The site on the transcription antitermination factor NusB from Bacteriovoracales poses a mixed chemical problem. Aromatic and aliphatic side chains lie among lysines on its helices, next to a loop rich in acids and histidines, so a binder must cover nonpolar surface while accommodating charges of both signs.

Target sequence: MKNQAFNNKSAARRFAFKFIYKLFLKDFKAELEEYKNDIGKLKADIEMFEESYMKEDEEHHDNDINPSVQNFGNKLITGVIKNFPEIKETASTYILKRSFDSVDAIERAILCLGTYEIKFEETPNNVAINEYINLVKSYGKDESKSFVNGILDKVSKAQ

Starting minibinder, 94 residues: SAIDQLIEILTSNSEMAKKLRKILKKYFKKAKKEIKGLKDEDKRKKVLAKAFRKFYKEAKKKLNKEELKEFGKAMKNLSEEEIIRFLFIMFPPR

This is the structural model for those sequences.
């Protein structure tokens, strides 16, 4: 259980991170409004991301996409999109001296997913925090770790 | 592919996308081979930066006047650093 199920959930978080991160590099307000008005479009866009990016063998060898990864990854993405106003407000409570929208796109994506999983999923808080800190270590700046950890820790304690 | 994800960020115009894909494939085919199995993050970023700068230079030569306006708008909204980080994330090592 631990090795395979853990690896699948870590892969799902990485998948969800890449999708959400891409959205923040696009016109995120426009994308979010479109999904708010048509959730079926979100599901279609996730499927296309899976087909065109996650399943292509030449450029995405490290993406282990199986039904378990797809299911949890889709749940994380959909959850962030559906609950974005609450997620943004919750994370913003603990961001000092700047707005959420001025936060680096990698940090924003990880904060959204971490806040969602802590508030809405059954994942133990320490496991969720550790998993998202691992994403920060992989992709973020050196200073991003303490910033993200500080915020997610406060989110988990405020439950 | 990672190339397709970058094109999606750069343009919604299908004809421009075709031009950019051809140029991206040209410069990122070698970059993909060079980063395969390369775990040093700084070296991977340098390989991707070099490929992107070659792509950027050729794209400016091959895009028509209207396409250059759209390309310029995309590049104004995204720094080179942001694009390199995106590519770093989307071209993982093997």
């Amino acid at each position: 259980m631990k090795n395979q199920a853990f690896n699948n959930k870590s892969a799902a978080r990485r998948f969800a991170f890449k999708f959400i991160y891409k959205l923040f590099l696009k016109d995120f307000k426009a994308e979010l409004e479109e999904y708010k008005n048509d959730i079926g479009k979100l599901k279609a866009d996730i499927e296309m991301f899976e087909e065109s990016y996650m399943k292509e063998d030449e450029e995405h060898h490290d993406n282990d996409i199986n039904p378990s990864v797809q299911n949890f990854g889709n749940k994380l993405i959909t959850g962030v999109i559906k609950n974005f106003p609450e997620i943004k407000e919750t994370a913003s409570t603990y961001i000092l001296k700047r707005s959420f929208d001025s936060v680096d796109a990698i940090e924003r994506a990880i904060l959204c997913l971490g806040t969602y999983e802590i508030k809405f999923e059954e994942t133990p808080n320490n496991v969720a925090i550790n998993e998202y800190i691992n994403l920060v270590k992989s992709y973020g700046k050196d200073e991003s770790k303490s910033f993200v950890n500080g915020i997610l820790d406060k989110v988990s304690k405020a439950q | 592919s990672a190339i397709d994800q970058l094109i999606e960020i750069l343009t919604s115009n299908s004809e421009m996308a075709k031009k950019l894909r051809k140029i991206l494939k040209k410069y990122f085919k070698k970059a993909k081979k060079e980063i395969k199995g390369l775990k040093d993050e700084d070296k991977r970023k340098k390989v991707l930066a070099k490929a992107f700068r070659k792509f950027y230079k050729e794209a400016k030569k091959k895009l028509n006047k209207e396409e250059l306006k759209e390309f310029g708008k995309a590049m104004k909204n995204l720094s080179e650093e942001e694009i390199i980080r995106f590519l770093f994330i989307m071209f993982p090592p093997r």

All complexes described here are computer models, and the binding outcomes are predictions drawn from them, not measurements. The binder engages the site mainly through helices 1 and 5. Mutations always refer to the binder, and each mutant is compared with the baseline, the best design so far.

## I89V

In helix 5, I89 rests against target F17, K18, Y21, I106 and Y139. Shortening it to valine gives a predicted gain, and the mutant becomes the baseline. V89 keeps only target K18, Y21 and Y139. Fewer contacts do not explain an improvement, although the smaller side chain may let the helix settle more comfortably.

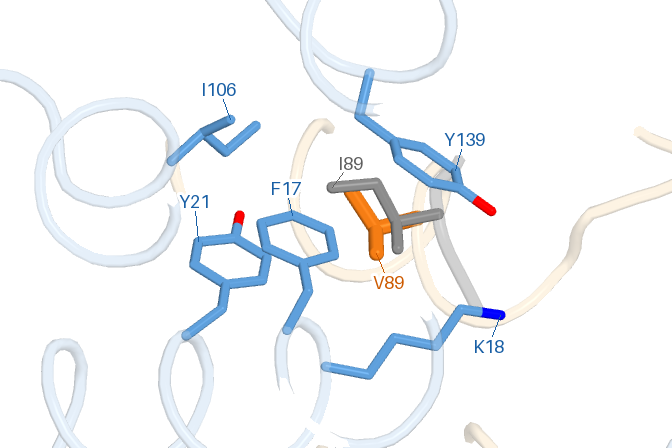
I89V, with the old side chain in gray, the new in orange, and target F17, K18, Y21, I106 and Y139 in blue. These views use one predicted model apiece and draw its polar contacts as dashes; the discussion ignores those that don't recur across predictions.

## P92D

P92, in the loop after helix 5, lies against target H60. Predicted affinity is higher with aspartate, which is carried forward. D92 makes backbone hydrogen bonds to target K18 and H60 and both touches and hydrogen-bonds to Y139. Replacing proline frees a backbone amide and adds a carboxylate, which probably suits these polar surroundings.

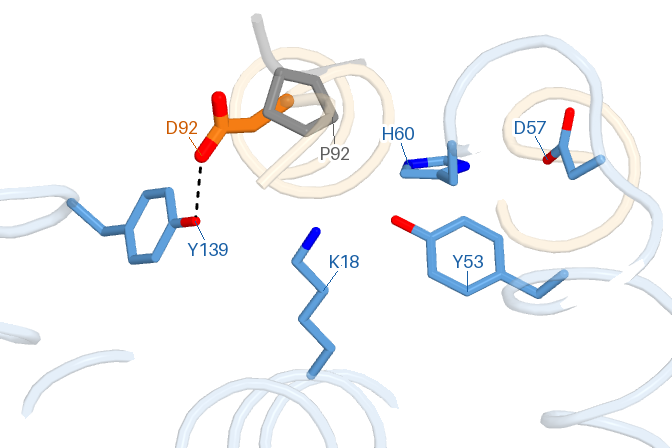
P92D with target K18, Y53, D57, H60 and Y139.

## M90W

M90, in helix 5, contacts target K18 and Y53, and its backbone hydrogen-bonds to Y53 and H60. Tryptophan here is predicted to be severely damaging. W90 reaches target F49 but loses both hydrogen bonds, suggesting that the rigid ring displaces the backbone.

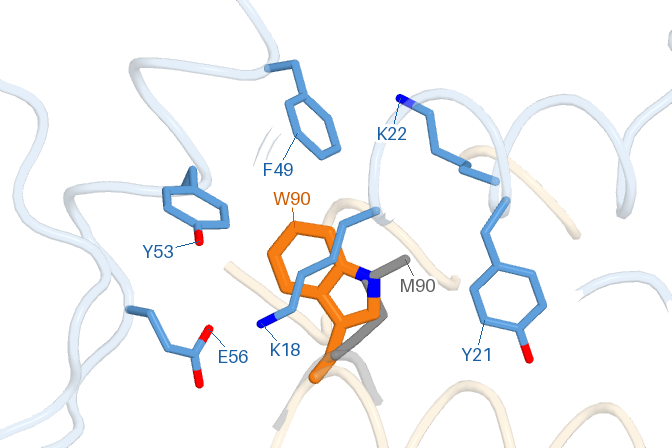
M90W with target K18, Y21, K22, F49, Y53 and E56.

## F86Y/V89I

In helix 5, F86 covers target Y21, K22 and L25, with a backbone hydrogen bond to Y21, while V89 meets K18, Y21 and Y139. The double mutant is far less likely to bind, by the model. I89 regains its original contacts, but Y86 loses target K22 and the hydrogen bond. Either mutation could contribute.

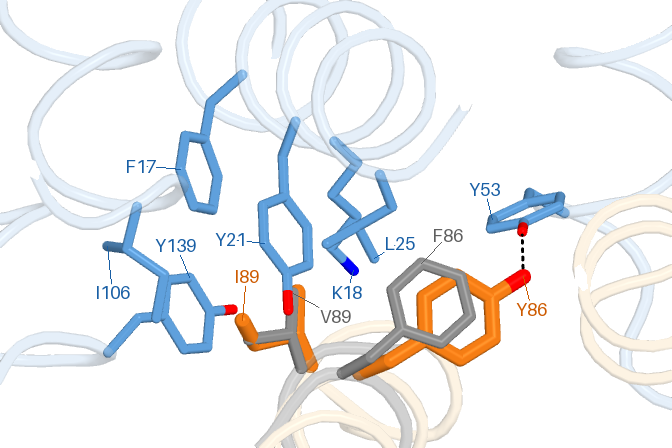
F86Y/V89I with target F17, K18, Y21, L25, Y53, I106 and Y139.

## R85K/F88R

R85 leans on target I106 and F88 on target Y139, both from helix 5. Changing the two is predicted to weaken binding. K85 adds a salt bridge to target D104, and R88 hydrogen-bonds to the Y139 backbone. These polar links may not repay the lost aromatic contact, though neither mutation is isolated.

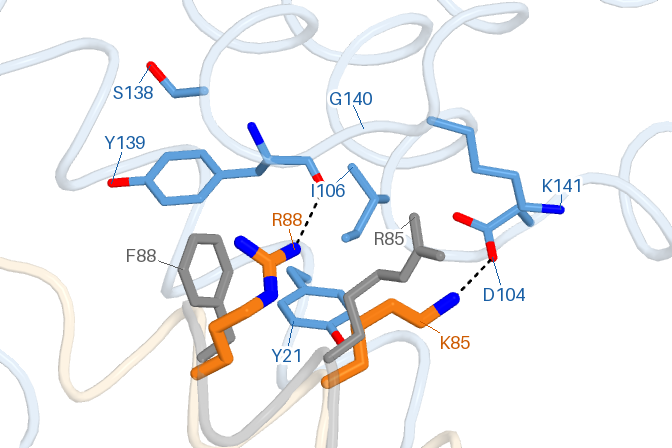
R85K/F88R with target Y21, D104, I106 and S138 to K141.

## Q5I

Q5, in helix 1, hydrogen-bonds to target K22 and nestles against K22, F49 and Y53. The result with isoleucine is a predicted loss. I5 cannot make that hydrogen bond and no longer reaches target Y53. The salt bridge from binder E8 to target K22 also disappears, so the glutamine may help position this lysine.

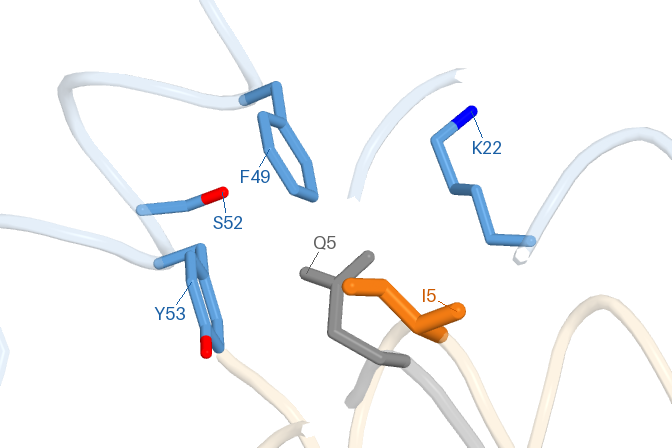
Q5I with target K22, F49, S52 and Y53.

## E8R

One helical turn further on, E8 forms salt bridges with target K22 and K26. Predicted affinity is much lower when the charge is reversed. R8 only grazes target M48 and S52, probably because the two lysines repel it.

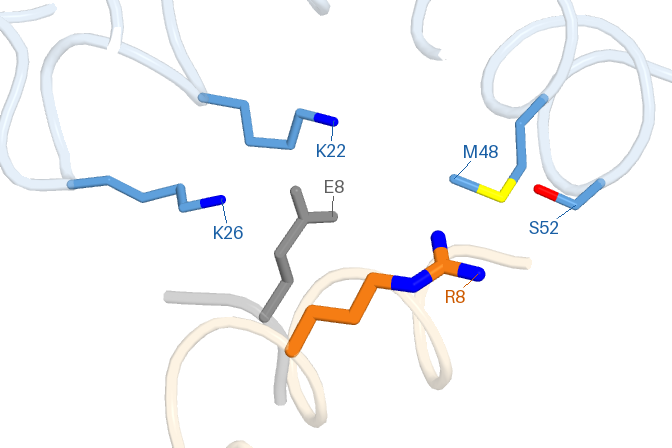
E8R with target K22, K26, M48 and S52.

## F86Y

This mutant adds only a hydroxyl to F86, the ring against target Y21, K22 and L25. The change is predicted to be damaging. Y86 keeps the backbone hydrogen bond, but its ring contacts only target L25, suggesting that the hydroxyl fits poorly. The larger predicted loss with F86Y/V89I agrees with a preference for valine at 89.

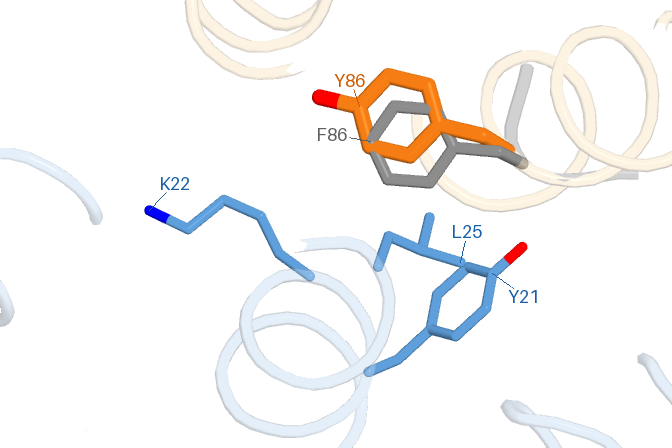
F86Y with target Y21, K22 and L25.

## Q5V/E8D

Q5 and E8 both engage target K22, and E8 also pairs with K26. With both shortened, the design is less likely to bind, by the model. V5 touches target K22 and F49, while D8 bridges only to K26. The loss of both polar links to K22 is a plausible cause.

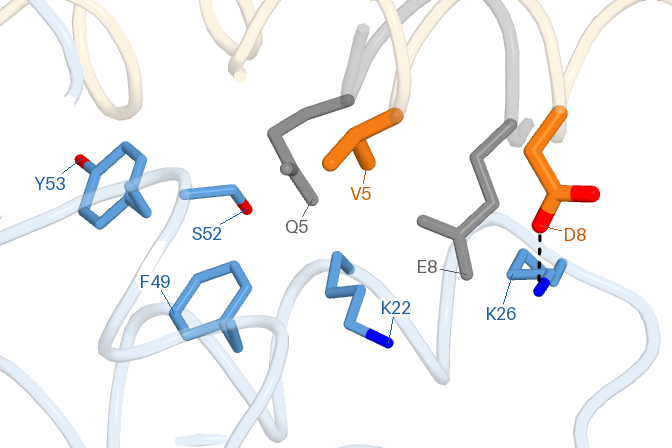
Q5V/E8D with target K22, K26, F49, S52 and Y53.

## R85V/D92I

R85 contacts target I106, and D92 hydrogen-bonds to target K18, H60 and Y139. Making both aliphatic brings a predicted loss. V85 and I92 have only marginal contact with the target, and the hydrogen bonds at 92 vanish. Shorter reach and lost polarity may both matter.

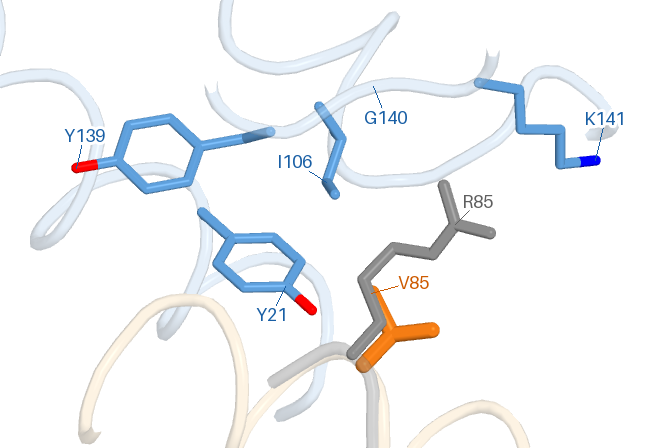
R85V with target Y21, I106, Y139, G140 and K141.

## E8D/F86I

E8 pairs with target K22 and K26, while F86 spans target Y21, K22 and L25. This combination is predicted to weaken binding. D8 retains both salt bridges here, whereas I86 keeps only target L25. That points to the missing ring, without clearing the shorter acid.

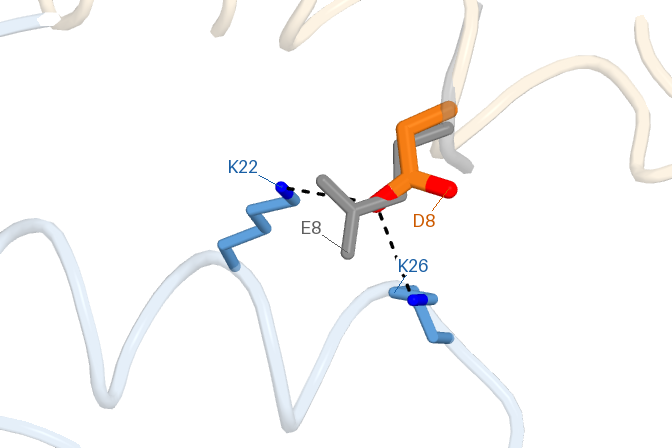
E8D with target K22 and K26.

## I9V/S12K

I9, in helix 1, touches target L25 and K26, and S12, in the following loop, has no stable partner. The paired mutations are predicted to be advantageous, and both enter the baseline. V9 keeps target L25, K12 forms a salt bridge with target E31, and binder R85 gains a hydrogen bond to the target Y139 backbone. The new charge pair is a plausible contributor, but its share is unknown.

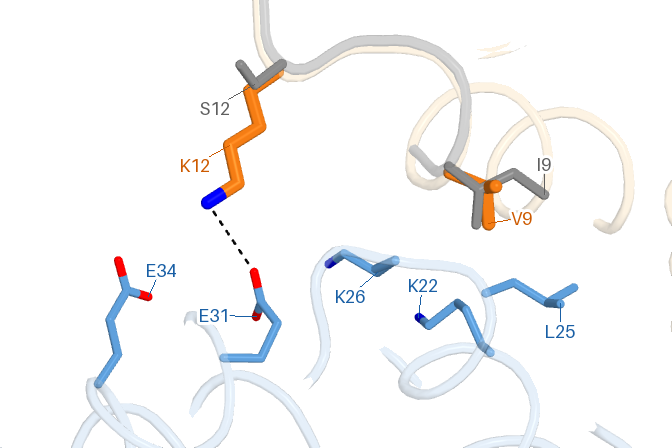
I9V/S12K with target K22, L25, K26, E31 and E34.

## E8K/P93V

E8 bridges the two target lysines, and P93, in the terminal loop, skims target E59 to N63. The model predicts a large loss for this mutant. K8 forms neither salt bridge, V93 only brushes target D62, and binder D92 loses its hydrogen bond to target H60. The parallel with E8R suggests repulsion, although P93V may add to the cost.

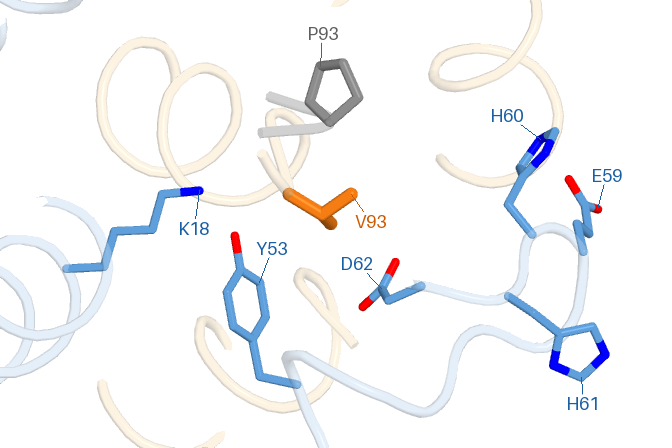
P93V with target K18, Y53 and E59 to D62.

## Q5V

Valine alone now replaces Q5, which hydrogen-bonds to target K22 and contacts K22, F49 and Y53. Predicted affinity is lower. V5 still touches all three and lacks only the hydrogen bond. Every replacement tried at 5 loses this bond, which suggests that the amide matters.

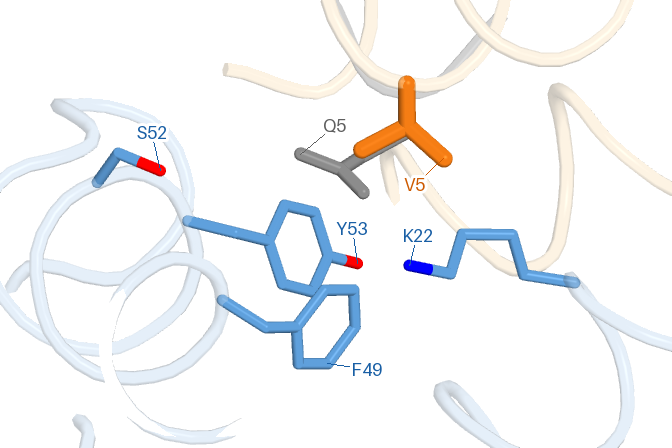
Q5V with target K22, F49, S52 and Y53.

## V9T

V9 sits against target L25, and threonine swaps one of its methyl groups for a hydroxyl. This is predicted to weaken binding greatly. T9 leaves target L25 and makes only glancing contact with K22 and K26. With size nearly unchanged, the position appears to need a nonpolar group.

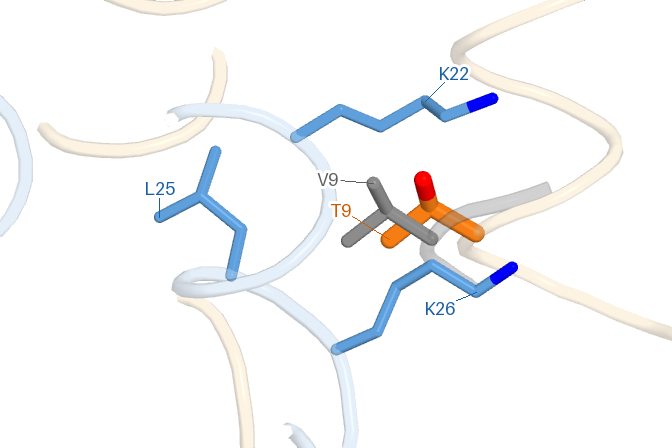
V9T with target K22, L25 and K26.

## R85M/M90Y

R85 touches target I106 and hydrogen-bonds to the Y139 backbone, while M90 engages target K18, Y53 and H60. The two substitutions give a predicted loss. M85 contacts target I106 and Y139 without the hydrogen bond. Y90 binds the target K18 backbone and reaches F49 but abandons Y53 and H60. As with tryptophan, a ring at 90 may disturb the backbone, though R85M could share the cost.

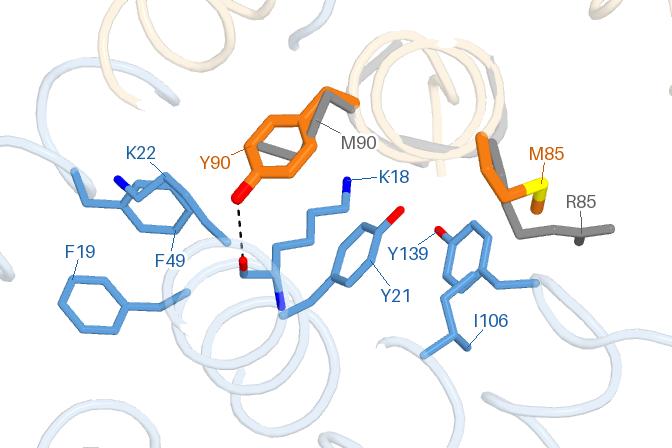
R85M/M90Y with target K18, F19, Y21, K22, F49, I106 and Y139.

## L78F/P93A

L78, in a loop, touches target L25, and P93 lies loosely beside target E59 to N63. The mutant is much less likely to bind, by the model. F78 still meets target L25 and A93 has no lasting contact, but binder V9 loses target L25 and binder K12 loses target E31. The larger ring may crowd helix 1, or removing proline may loosen the tail.

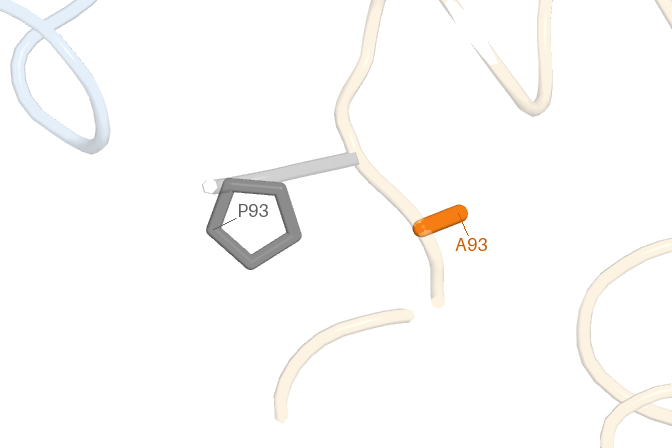
P93A, with the old binder laid onto the new pose and no target residue near enough to draw.

## K32Y

K32, in helix 2, forms a salt bridge with target E59. Tyrosine is predicted to be damaging. Y32 lies against target E58 and E59 and hydrogen-bonds to their backbone, but these contacts apparently do not replace the charge pair on this acidic loop.

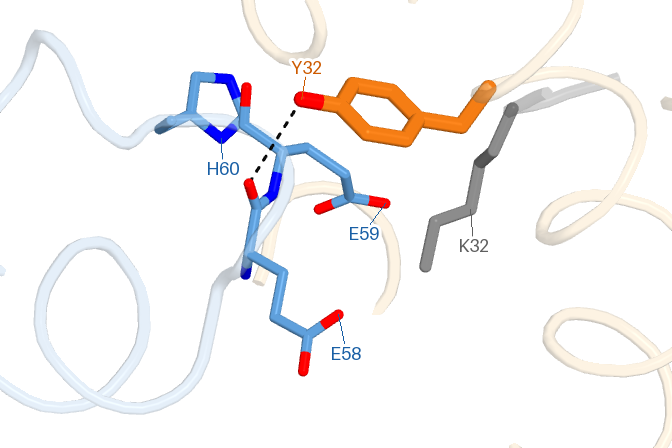
K32Y with target E58, E59 and H60.

## What the predictions favor

The best design is I9V/S12K/I89V/P92D, with predicted affinity far higher than the start and a confidently modeled interface.

Final sequence: SAIDQLIEVLTKNSEMAKKLRKILKKYFKKAKKEIKGLKDEDKRKKVLAKAFRKFYKEAKKKLNKEELKEFGKAMKNLSEEEIIRFLFVMFDPR

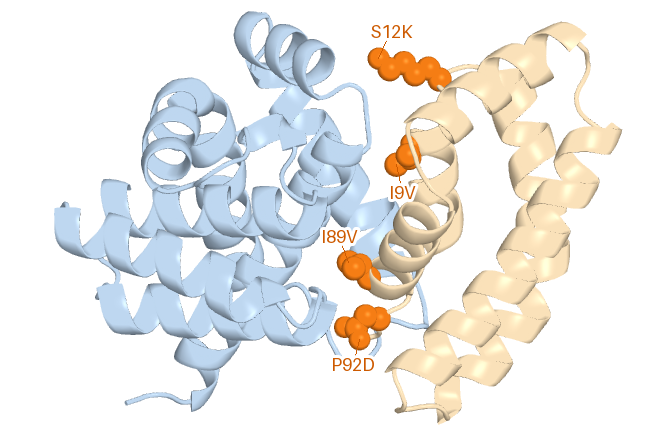
The final complex, with the target in pale blue, the binder in pale orange and the changed side chains as orange spheres.

On the nonpolar surface around target Y21, L25, Y53 and Y139, the predictions favor close fit over bulk: a nonpolar residue at binder position 9, phenylalanine at 86, valine at 89 and flexible methionine at 90. Binder L78, R85, F88 and P93 are best retained, although they change only in double mutants.

Around that surface, the predictions favor complementary polar groups. These are binder Q5 for target K22, E8 for target K22 and K26, K32 for target E59, and D92 for target K18, H60 and Y139. Binder K12, introduced together with V9, pairs with target E31. The changes to avoid are positive charge at 8, a hydroxyl at 9 or 86, a large ring at 90, and the exchange of a hydrogen bond or salt bridge at 5 or 32 for nonpolar surface.